# Reading an antibody interface on a Streptomyces SsgA family protein

A tryptophan on one of the target's strands offers its broad ring to both chains of an antibody Fv. The target is an SsgA family sporulation and cell division regulator from Streptomyces. Every structure and outcome here is an in silico prediction, not a measurement.

Target sequence: MRNLRQPAVVACRMLVRLLFDDEWIQPVSADLIYDSTDPYAVCMAFHAAGDSVVCWVFARDLLIGGRSRCTGEGDIRVWPSARGGLNEVCVQLRPGGEAERVVLVASARSVEAFLHRTLEAVPAGTETGHLDLDDLADQLLNRPGWPHG

Starting design: VH: DVQLQESGPSLVKPSQTLSLTCSVTGDSITGRLWSWIRKFPGNRLEYMGFVYSDLFYQYNPSLKSRISITRDTSKNQYYLDLNSVTTEDTATYYCANQAYGYWGQGTLVTVSA VL: DIVLTQSPATLSVTPGNSVSLSCRASQSVEYLLHWYQQKSHESPRLLIKYASELLSGIPSRFSGSGSGTDFTLSINSVETEDFGMYFCQQAYTGSKTFGGGTKLEIK

A model of the two together, with the target as the first chain:
């Protein structure tokens, strides 16, 4: 018998800083979103140019570990930063399939609050109990390539 | 080294579109943030906006309905279009990558009837 | 909209003396504040980014301090090539507002 749970969605809006490869900061609004039916992933949606929204998905475990050490590999990296005495978490992304990279900088406190809510919904190590294997197969068959580590 | 050169008209009539080109030599424009900044008579500077990619660009809210900043990576150029100009748009226009200190020499554009 | 007020408008100094230039923001811009120099008939030159980070190639006699609403550019032992206009710029909002400038001139 499948263990069917009600979906849980955790969403936090926060001000983040985009750090372009030339180290130029651009503050933007972002939403961090976690959906328990995709329990290994987090989505970061950025409100950049006018009405444009960029959505980027990466492993929750990268964000969890990236609060204290450099995590990830390839195109996705997460690490802590103490720039200007501020505790921050940095996420490197390659948006839109371009060769250009962007680093998102968010407050460690905001990331911590988001992750705490996701871990209340789906504790670490229990993610498989929230998967729908048929839905996962559909997602893998229907998704174009993702930016990932 | 990297050089930036503004080009375009020096005189534009009110209500027309001001169009400028920044030509970049010595480096690729890909992976860098490119801005337009203007200096009015009386030494007042105004940030106009930037382009980084098709997904990342931003305009000064005071200009957002009139401005477009675009790029052409095959020509290694980026562009300013400013619609519906008035005499208040008379200024010296600079293209720049501010973080690395690369600036064009500036081009004076006069808006008059 | 954030207003940056620079003071004084003009600062006369004898070379060798030290000066401080002020930039006050109408609301907090955190540390997102840059300083520029512009000499007559030249393009602006970035000196300091993010309140206190000296750009590569800028002499160490330049320094920046402050956060929030109050920012200072300091020039220790002014040299003759330092005379010109100085602007602050906030990078907290999309308008990225410049201050009105301070003219540094020889006394």
């Amino acid at each position: 018998m499948r263990n069917l749970r009600q979906p849980a969605v955790v969403a936090c809006r926060m001000l983040v800083r985009l750090l372009f490869d030339d180290e130029w900061i651009q503050p933007v609004s972002a939403d961090l979103i976690y959906d328990s039916t995709d329990p290994y992933a987090v989505c970061m949606a950025f409100h950049a140019a006018g009405d444009s929204v960029v959505c980027w998905v990466f492993a929750r475990d990268l964000l969890i570990g990236g609060r204290s050490r450099c995590t990830g590999e390839g195109d996705i990296r997460v690490w802590p930063s103490a720039r200007g005495g501020l505790n921050e978490v940095c996420v490197q992304l390659r948006p839109g399939g371009e060769a250009e990279r962007v680093v998102l900088v968010a407050s460690a406190r905001s990331v911590e609050a988001f992750l705490h809510r996701t871990l209340e919904a789906v504790p670490a190590g229990t993610e498989t109990g929230h998967l729908d294997l048929d839905d996962l197969a559909d997602q893998l068959l229907n998704r174009p390539g993702w930016p990932h580590g | 080294d990297v050089q930036l050169q503004e080009s375009g008209p020096s005189l534009v009539k009110p209500s027309q579109t001001l169009s400028l080109t920044c030509s970049v030599t010595g480096d690729s424009i890909t992976g860098r943030l490119w801005s337009w900044i203007r200096k009015f008579p009386g030494n007042r500077l105004e940030y106009m906006g930037f382009v980084y990619s098709d997904l990342f660009y931003q305009y000064n809210p005071s200009l957002k309905s009139r401005i477009s900043i675009t790029r052409d990576t095959s020509k290694n150029q980026y562009y300013l279009d400013l619609n519906s100009v008035t005499t208040e748009d008379t200024a010296t226009y600079y293209c720049a990558n501010q973080a690395y200190g690369y600036w064009g020499q500036g081009t004076l554009v006069t808006v008059s009837a | 909209d954030i207003v940056l007020t620079q003071s004084p408008a003009t600062l006369s100094v004898t070379p060798g003396n030290s000066v401080s230039l002020s930039c006050r923001a109408s609301q907090s811009v955190e540390y997102l504040l840059h300083w520029y120099q512009q000499k007559s008939h030249e393009s602006p030159r970035l000196l300091i980014k993010y309140a206190s980070e000296l750009l590569s190639g800028i002499p160490s006699r330049f320094s920046g301090s402050g956060s929030g609403t109050d920012f200072t550019l300091s020039i220790n032992s002014v040299e003759t090539e330092d005379f010109g206009m100085y602007f602050c710029q906030q990078a907290y909002t999309g308008s990225k507002t410049f201050g009105g400038g301070t003219k540094l001139e020889i006394k």

Numbering is sequential along each chain and follows no antibody scheme. Binder residues are marked heavy or light.

At the start, that tryptophan, target W24, meets heavy L33, Q98 and A99 and light H34. Target F20 lies against heavy L33, F50, Y52 and F56, while target Q26 forms hydrogen bonds with heavy Q58 and light K96. Salt bridges reach target R17, E23, R83 and E100. Each round makes one mutation in the working design, meaning the best so far, and is judged against it.

## 1. Light position 49

What happens with K to N at position 49, in the light framework?

The mutation is computed to be unfavorable and is set aside. Lysine forms a salt bridge with target E23, whereas the shorter, neutral asparagine has no stable partner. The nearby bridge from light E53 to target R83 also disappears. Light Y50 gains a hydrogen bond to the target W24 backbone, but this apparently cannot replace the charge pairs.

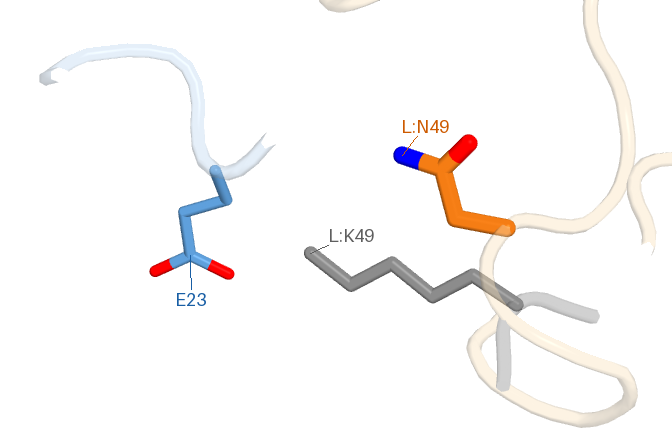
Light K to N at position 49, with the old side chain gray, the new one orange and target E23 blue. Only one of the repeated predictions is pictured each time, with dashes for its possible hydrogen bonds; some don't hold up in repeat predictions, and the text doesn't count them.

## 2. Heavy position 56

How does F to L at position 56, in heavy CDR-H2, fare?

It ranks lower, so phenylalanine stays. The ring rests in a hydrophobic patch made of target L18, F20, F46, A48, P95 and V102. Leucine reaches only F20, and the binder shifts, drawing heavy L33 off target W24. The smaller side chain probably fills this space less well.

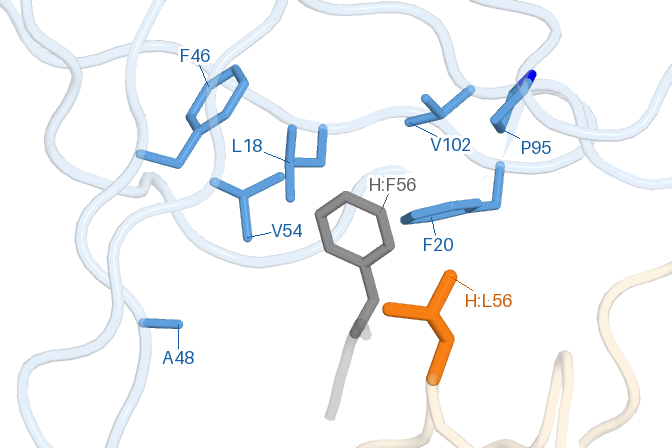
Heavy F to L at position 56, among target L18, F20, F46, P95 and V102.

## 3. Heavy position 97

What follows from N to T at position 97, in heavy CDR-H3?

The variant is less likely to bind, by the model, and is dropped. Asparagine has no consistent contact with the target, and threonine only grazes target D21. Elsewhere, heavy Y100 gains a hydrogen bond to D21, but heavy L33 leaves target W24 and heavy Q58 loses its bond to target Q26. The cost may be indirect, through the shape of the loop.

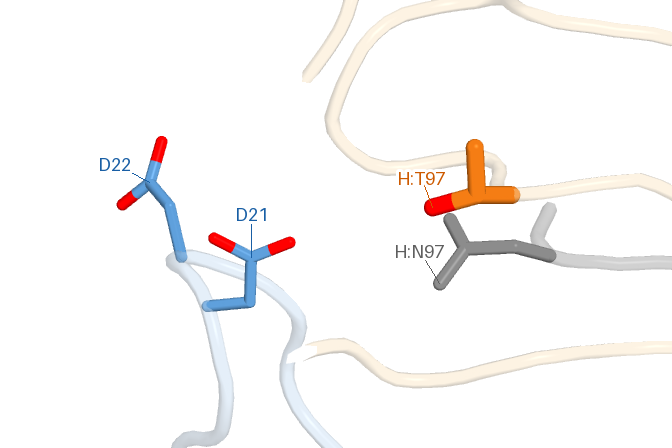
Heavy N to T at position 97, with target D21 and D22.

## 4. Heavy position 52

Where does Y to L at position 52, in heavy CDR-H2, rank?

It ranks far lower, and tyrosine is retained. Tyrosine lies against target F20, E100 and V102 and makes a hydrogen bond to the target R101 backbone. With leucine, the model cannot place the binder reliably, so there are no new contacts to explain the size of the drop.

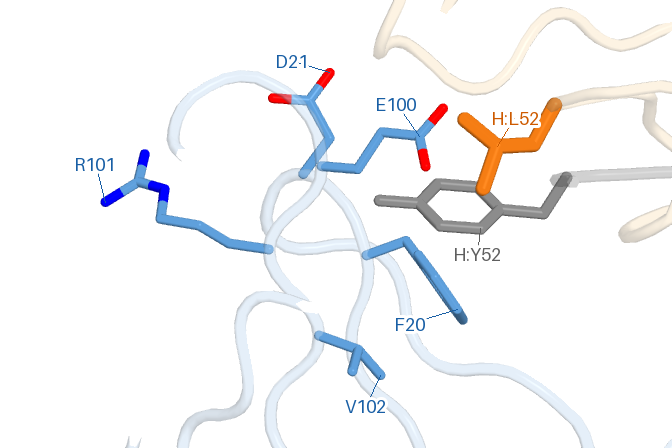
Heavy Y to L at position 52, with target F20, E100, R101 and V102.

## 5. Heavy position 32

What is the effect of R to G at position 32, in heavy CDR-H1?

This is computed to be strongly unfavorable and is not kept. Arginine has no steady hold on the target, yet the glycine variant yields no trustworthy complex. Direct contacts do not explain this. Arginine might support its own loop, or provide a general attraction to the acidic target residues D21 and D22.

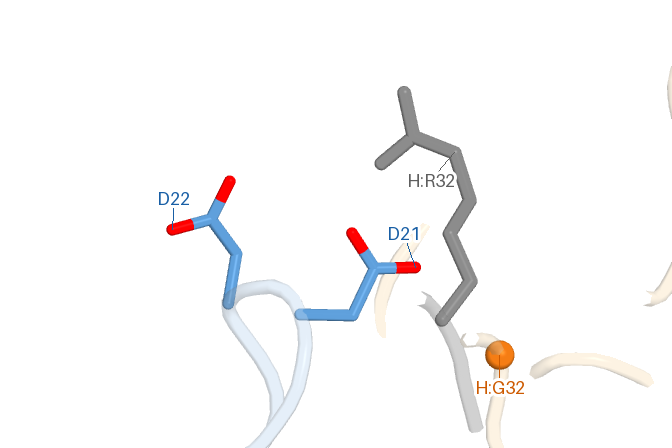
Heavy R to G at position 32, with target D21 and D22.

## 6. Heavy position 32

How does R to L at position 32 of the heavy chain compare with the working design?

By the model, it is far less likely to bind, and arginine stays. Again no dependable arrangement emerges. Leucine has bulk and lacks glycine's flexibility, so a loose backbone alone is unlikely to account for both results. Arginine's charge or its long polar reach may be what matters.

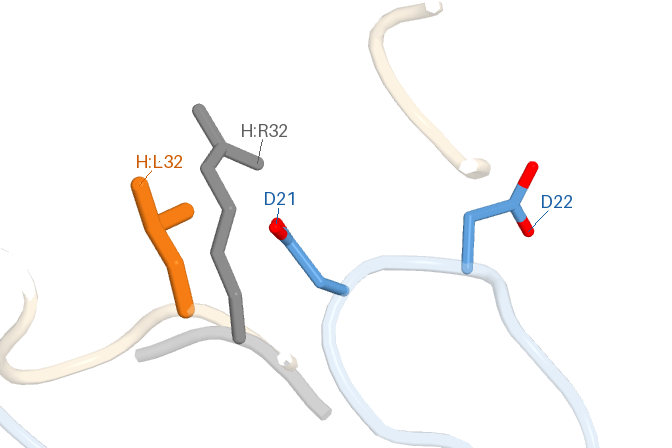
Heavy R to L at position 32, with target D21 and D22.

## 7. Heavy position 55

What does L to E at position 55, in heavy CDR-H2, do?

The variant ranks far lower and is discarded. Leucine rests on the nonpolar ring of target P95, while glutamate leaves the binder's placement uncertain. A plausible reason is that a carboxylate is costly to pull out of water, and proline offers it no compensating charge.

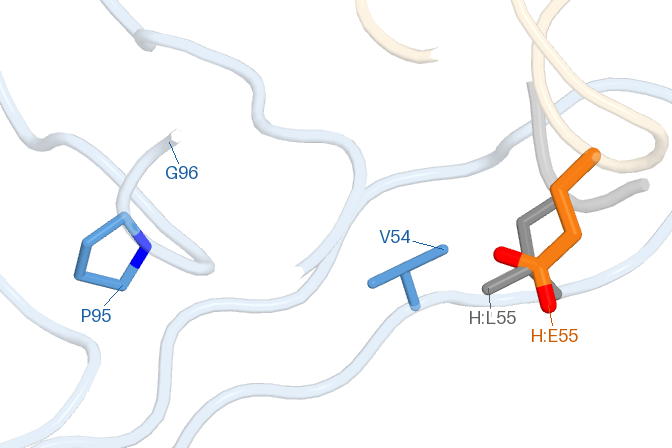
Heavy L to E at position 55, with target V54, P95 and G96.

## 8. Light position 50

What comes of Y to F at position 50, in light CDR-L2?

It ranks about the same, and the working design keeps tyrosine. Tyrosine makes hydrogen bonds to the backbone of target E23 and I25 and leans on I25 and R83. Phenylalanine, lacking the hydroxyl, retains only R83. New contacts from light E30 to target L86, and from light Y31 to target R83 and G84, may offset the losses.

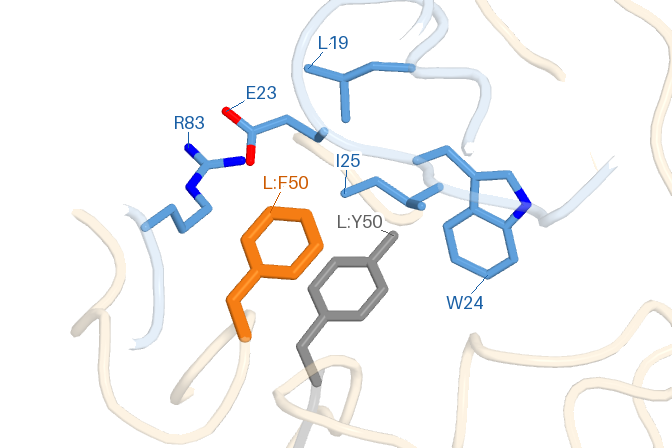
Light Y to F at position 50, with target E23, W24, I25 and R83.

## 9. Heavy position 52

How does the model judge Y to Q at position 52 of the heavy chain?

The mutation is computed to be roughly neutral and is not adopted. Glutamine still touches target F20 but gives up tyrosine's other contacts. The binder moves, bringing heavy L33 to target E23 and heavy F50 and Q58 to target I25. This alternative fit seems to compensate.

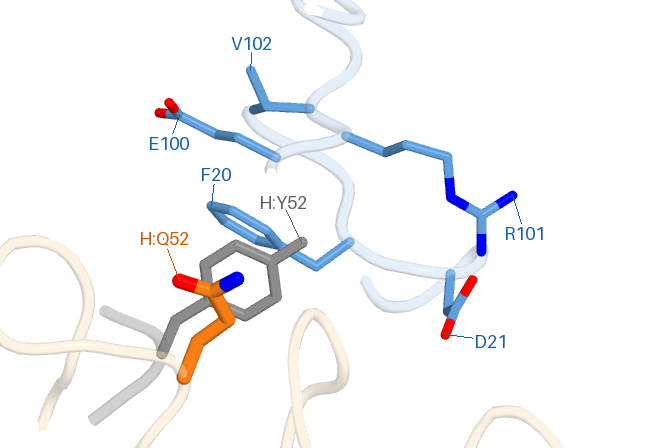
Heavy Y to Q at position 52, with target F20, E100, R101 and V102.

## 10. Heavy position 97

What is the result of N to A at position 97, in heavy CDR-H3?

It is computed to be strongly unfavorable, so asparagine remains. The alanine variant has no reliable docking, although asparagine has no regular target contact to lose. Since threonine also ranks lower, the asparagine amide may help organize the loop that presents heavy Q98 and A99 to target W24.

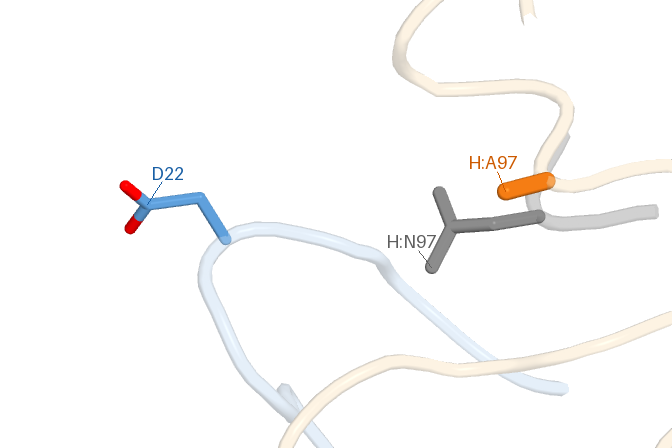
Heavy N to A at position 97, with target D22.

## 11. Heavy position 52

How does Y to A at position 52 of the heavy chain turn out?

The variant is about as likely to bind, by the model, and tyrosine stays. Alanine keeps only the contact with target F20, and the binder shifts, again setting heavy L33 on target E23 and heavy F50 on target I25. The ring therefore appears dispensable when the binder can resettle. The contacts do not show why alanine and glutamine permit this while leucine does not.

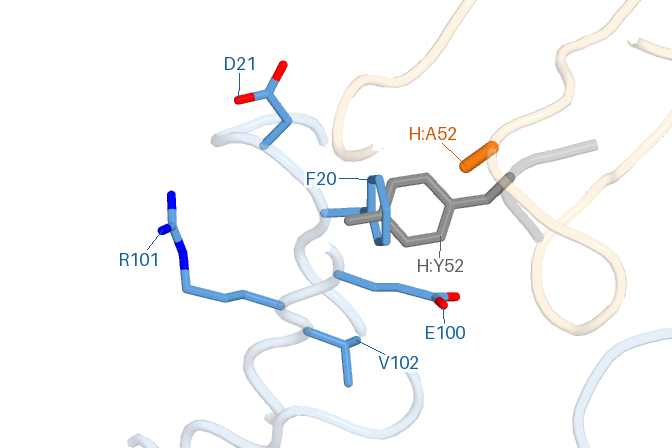
Heavy Y to A at position 52, with target F20, E100, R101 and V102.

## 12. Light position 92

What happens with Y to R at position 92, in light CDR-L3?

It ranks lower and is left behind. Tyrosine sits against target L15, whereas arginine merely brushes target L15 and P27. The salt bridge from light E30 to target R17 is also lost. Arginine is probably a poor match for this nonpolar spot, and its charge may disturb the pairing with R17.

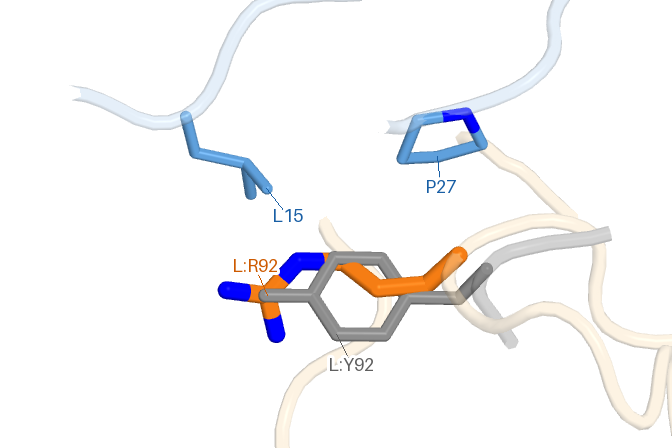
Light Y to R at position 92, with target L15 and P27.

## 13. Light position 96

What follows from K to L at position 96, in light CDR-L3?

The mutation is computed to be favorable and enters the working design. Lysine makes a hydrogen bond to target Q26, while leucine settles against the neighboring target P27, a natural partner for a nonpolar side chain.

The binder also repositions. Target Q26 gains a hydrogen bond from heavy Y47 and contact with heavy L33, and heavy F50 reaches target L18. In exchange, heavy L33 leaves target W24, and heavy F50 and F56 leave target F20. The benefit may owe as much to this new seating as to the leucine contact itself.

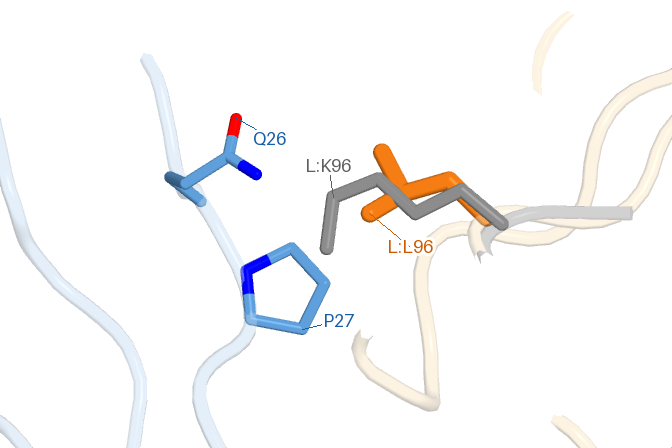
Light K to L at position 96, with target Q26 and P27 and the old binder overlaid on the new pose.

## 14. Heavy position 100

Where does Y to R at position 100, in heavy CDR-H3, rank?

It ranks about level with the working design, which keeps tyrosine. In the current arrangement, tyrosine makes a hydrogen bond to target D21, and arginine replaces this with a salt bridge. Either seems to satisfy the aspartate, perhaps because the added attraction is balanced by the cost of shedding water.

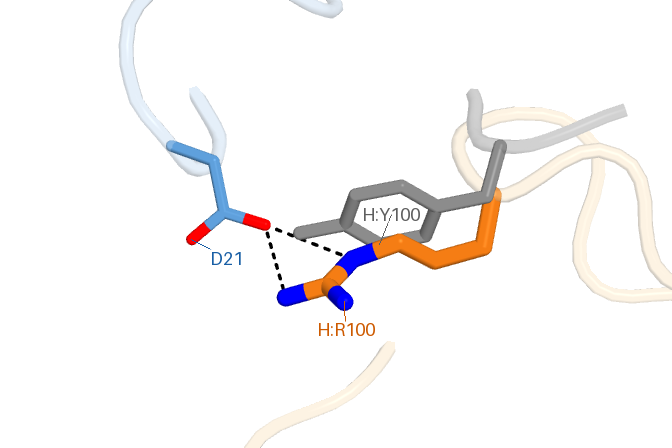
Heavy Y to R at position 100, with target D21.

## 15. Light position 92

What does Y to F at position 92 of the light chain do?

The effect is computed to be about neutral, and the mutation is not carried forward. Both rings lie against target L15. This suggests that the nonpolar ring supplies the useful contact and the hydroxyl adds little.

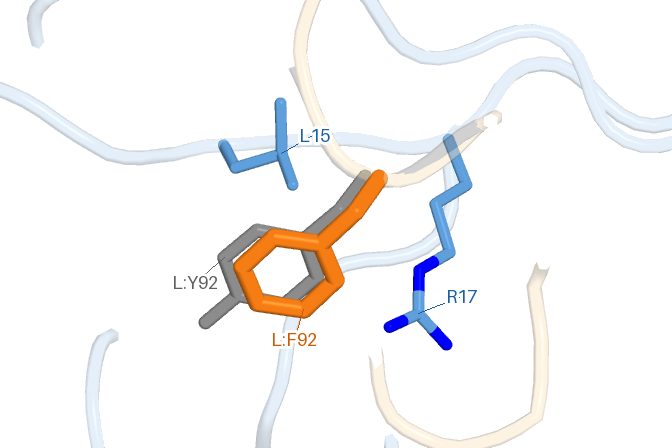
Light Y to F at position 92, with target L15 and R17.

## 16. Heavy position 56

How does F to L at position 56 of the heavy chain fare with light L96 present?

The variant is more likely to bind, by the model, and becomes the working design. Here phenylalanine touches target F46, W56, L93 and V102, while leucine lies against target L18 and F46. Its neighbors adjust: heavy L55 reaches target V54, and heavy Y52 gains target P95 and a hydrogen bond to the target E100 backbone. Some contacts go, including the bond from heavy Q58 to the target H47 backbone.

The same mutation ranks lower in round 2, where the only sequence difference is at light position 96. In the new seating, a smaller side chain probably lets the rest of CDR-H2 fit better.

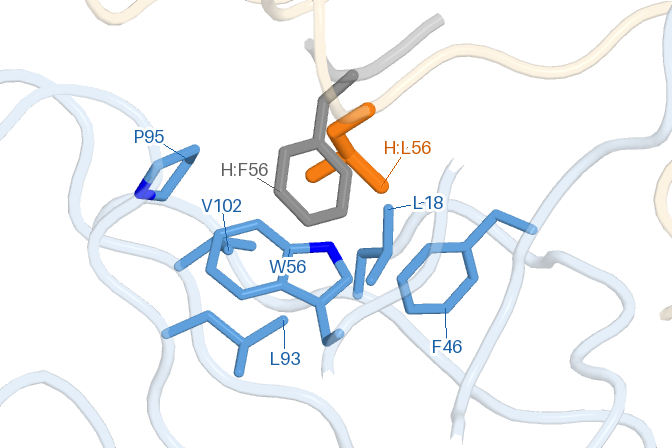
Heavy F to L at position 56, among target L18, F46, W56, L93 and V102.

## 17. Light position 92

What comes of Y to F at position 92 of the light chain with heavy L56 present?

It ranks about the same, so tyrosine stays. Both side chains now only skim target L15 and P27. With so little engagement, the hydroxyl again seems to make little difference.

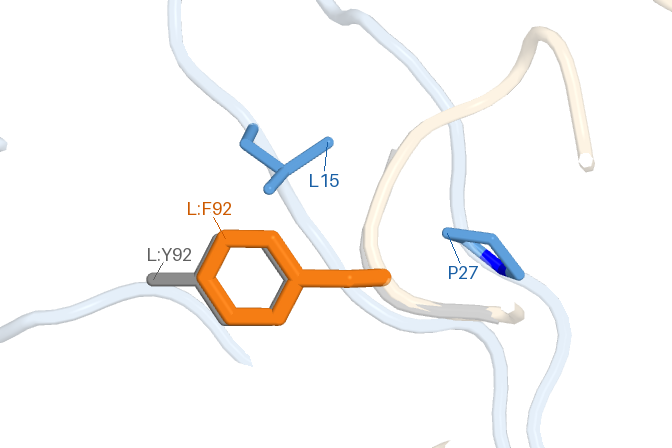
Light Y to F at position 92, with target L15 and P27.

## What this target wants from a binder

The best design carries K to L at position 96 of the light chain and F to L at position 56 of the heavy chain. It ranks far higher than the start, and its interface is predicted with confidence.

Final design: VH: DVQLQESGPSLVKPSQTLSLTCSVTGDSITGRLWSWIRKFPGNRLEYMGFVYSDLLYQYNPSLKSRISITRDTSKNQYYLDLNSVTTEDTATYYCANQAYGYWGQGTLVTVSA VL: DIVLTQSPATLSVTPGNSVSLSCRASQSVEYLLHWYQQKSHESPRLLIKYASELLSGIPSRFSGSGSGTDFTLSINSVETEDFGMYFCQQAYTGSLTFGGGTKLEIK

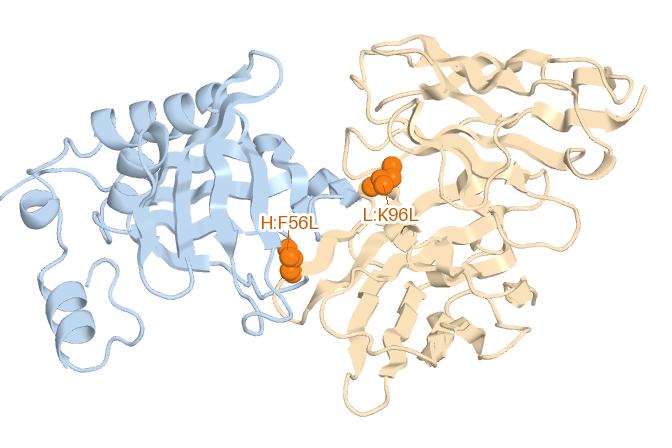
The whole final complex, with the target pale blue, the binder pale orange and the side chains that differ from the start as orange spheres.

The predictions favor nonpolar and aromatic cover over the target's strands. Heavy Q98 and A99 and light H34 and Y50 surround target W24, heavy L33 and Y52 cover target F20, and heavy F50 meets target L18 and V28. Leucine suits light position 96, against target P27, and heavy position 55, against target V54, W56 and P95. At heavy position 56, leucine is preferred to phenylalanine only once light L96 is present.

Polar partners complete the modelled interface: heavy Y47 for target Q26, heavy R71 for target E100, and tyrosine or arginine at heavy position 100 for target D21. Heavy Y52, heavy Q58 and light Y50 make hydrogen bonds to the target backbone. Light position 92 accepts tyrosine or phenylalanine, as does light position 50 in the starting design.

Judged in the starting design, the predictions disfavor glutamate at heavy position 55, arginine at light position 92, asparagine at light position 49 and leucine at heavy position 52, although glutamine and alanine are tolerated there. They also favor keeping heavy R32 and N97, where every replacement tried ranks lower even though neither residue steadily touches the target.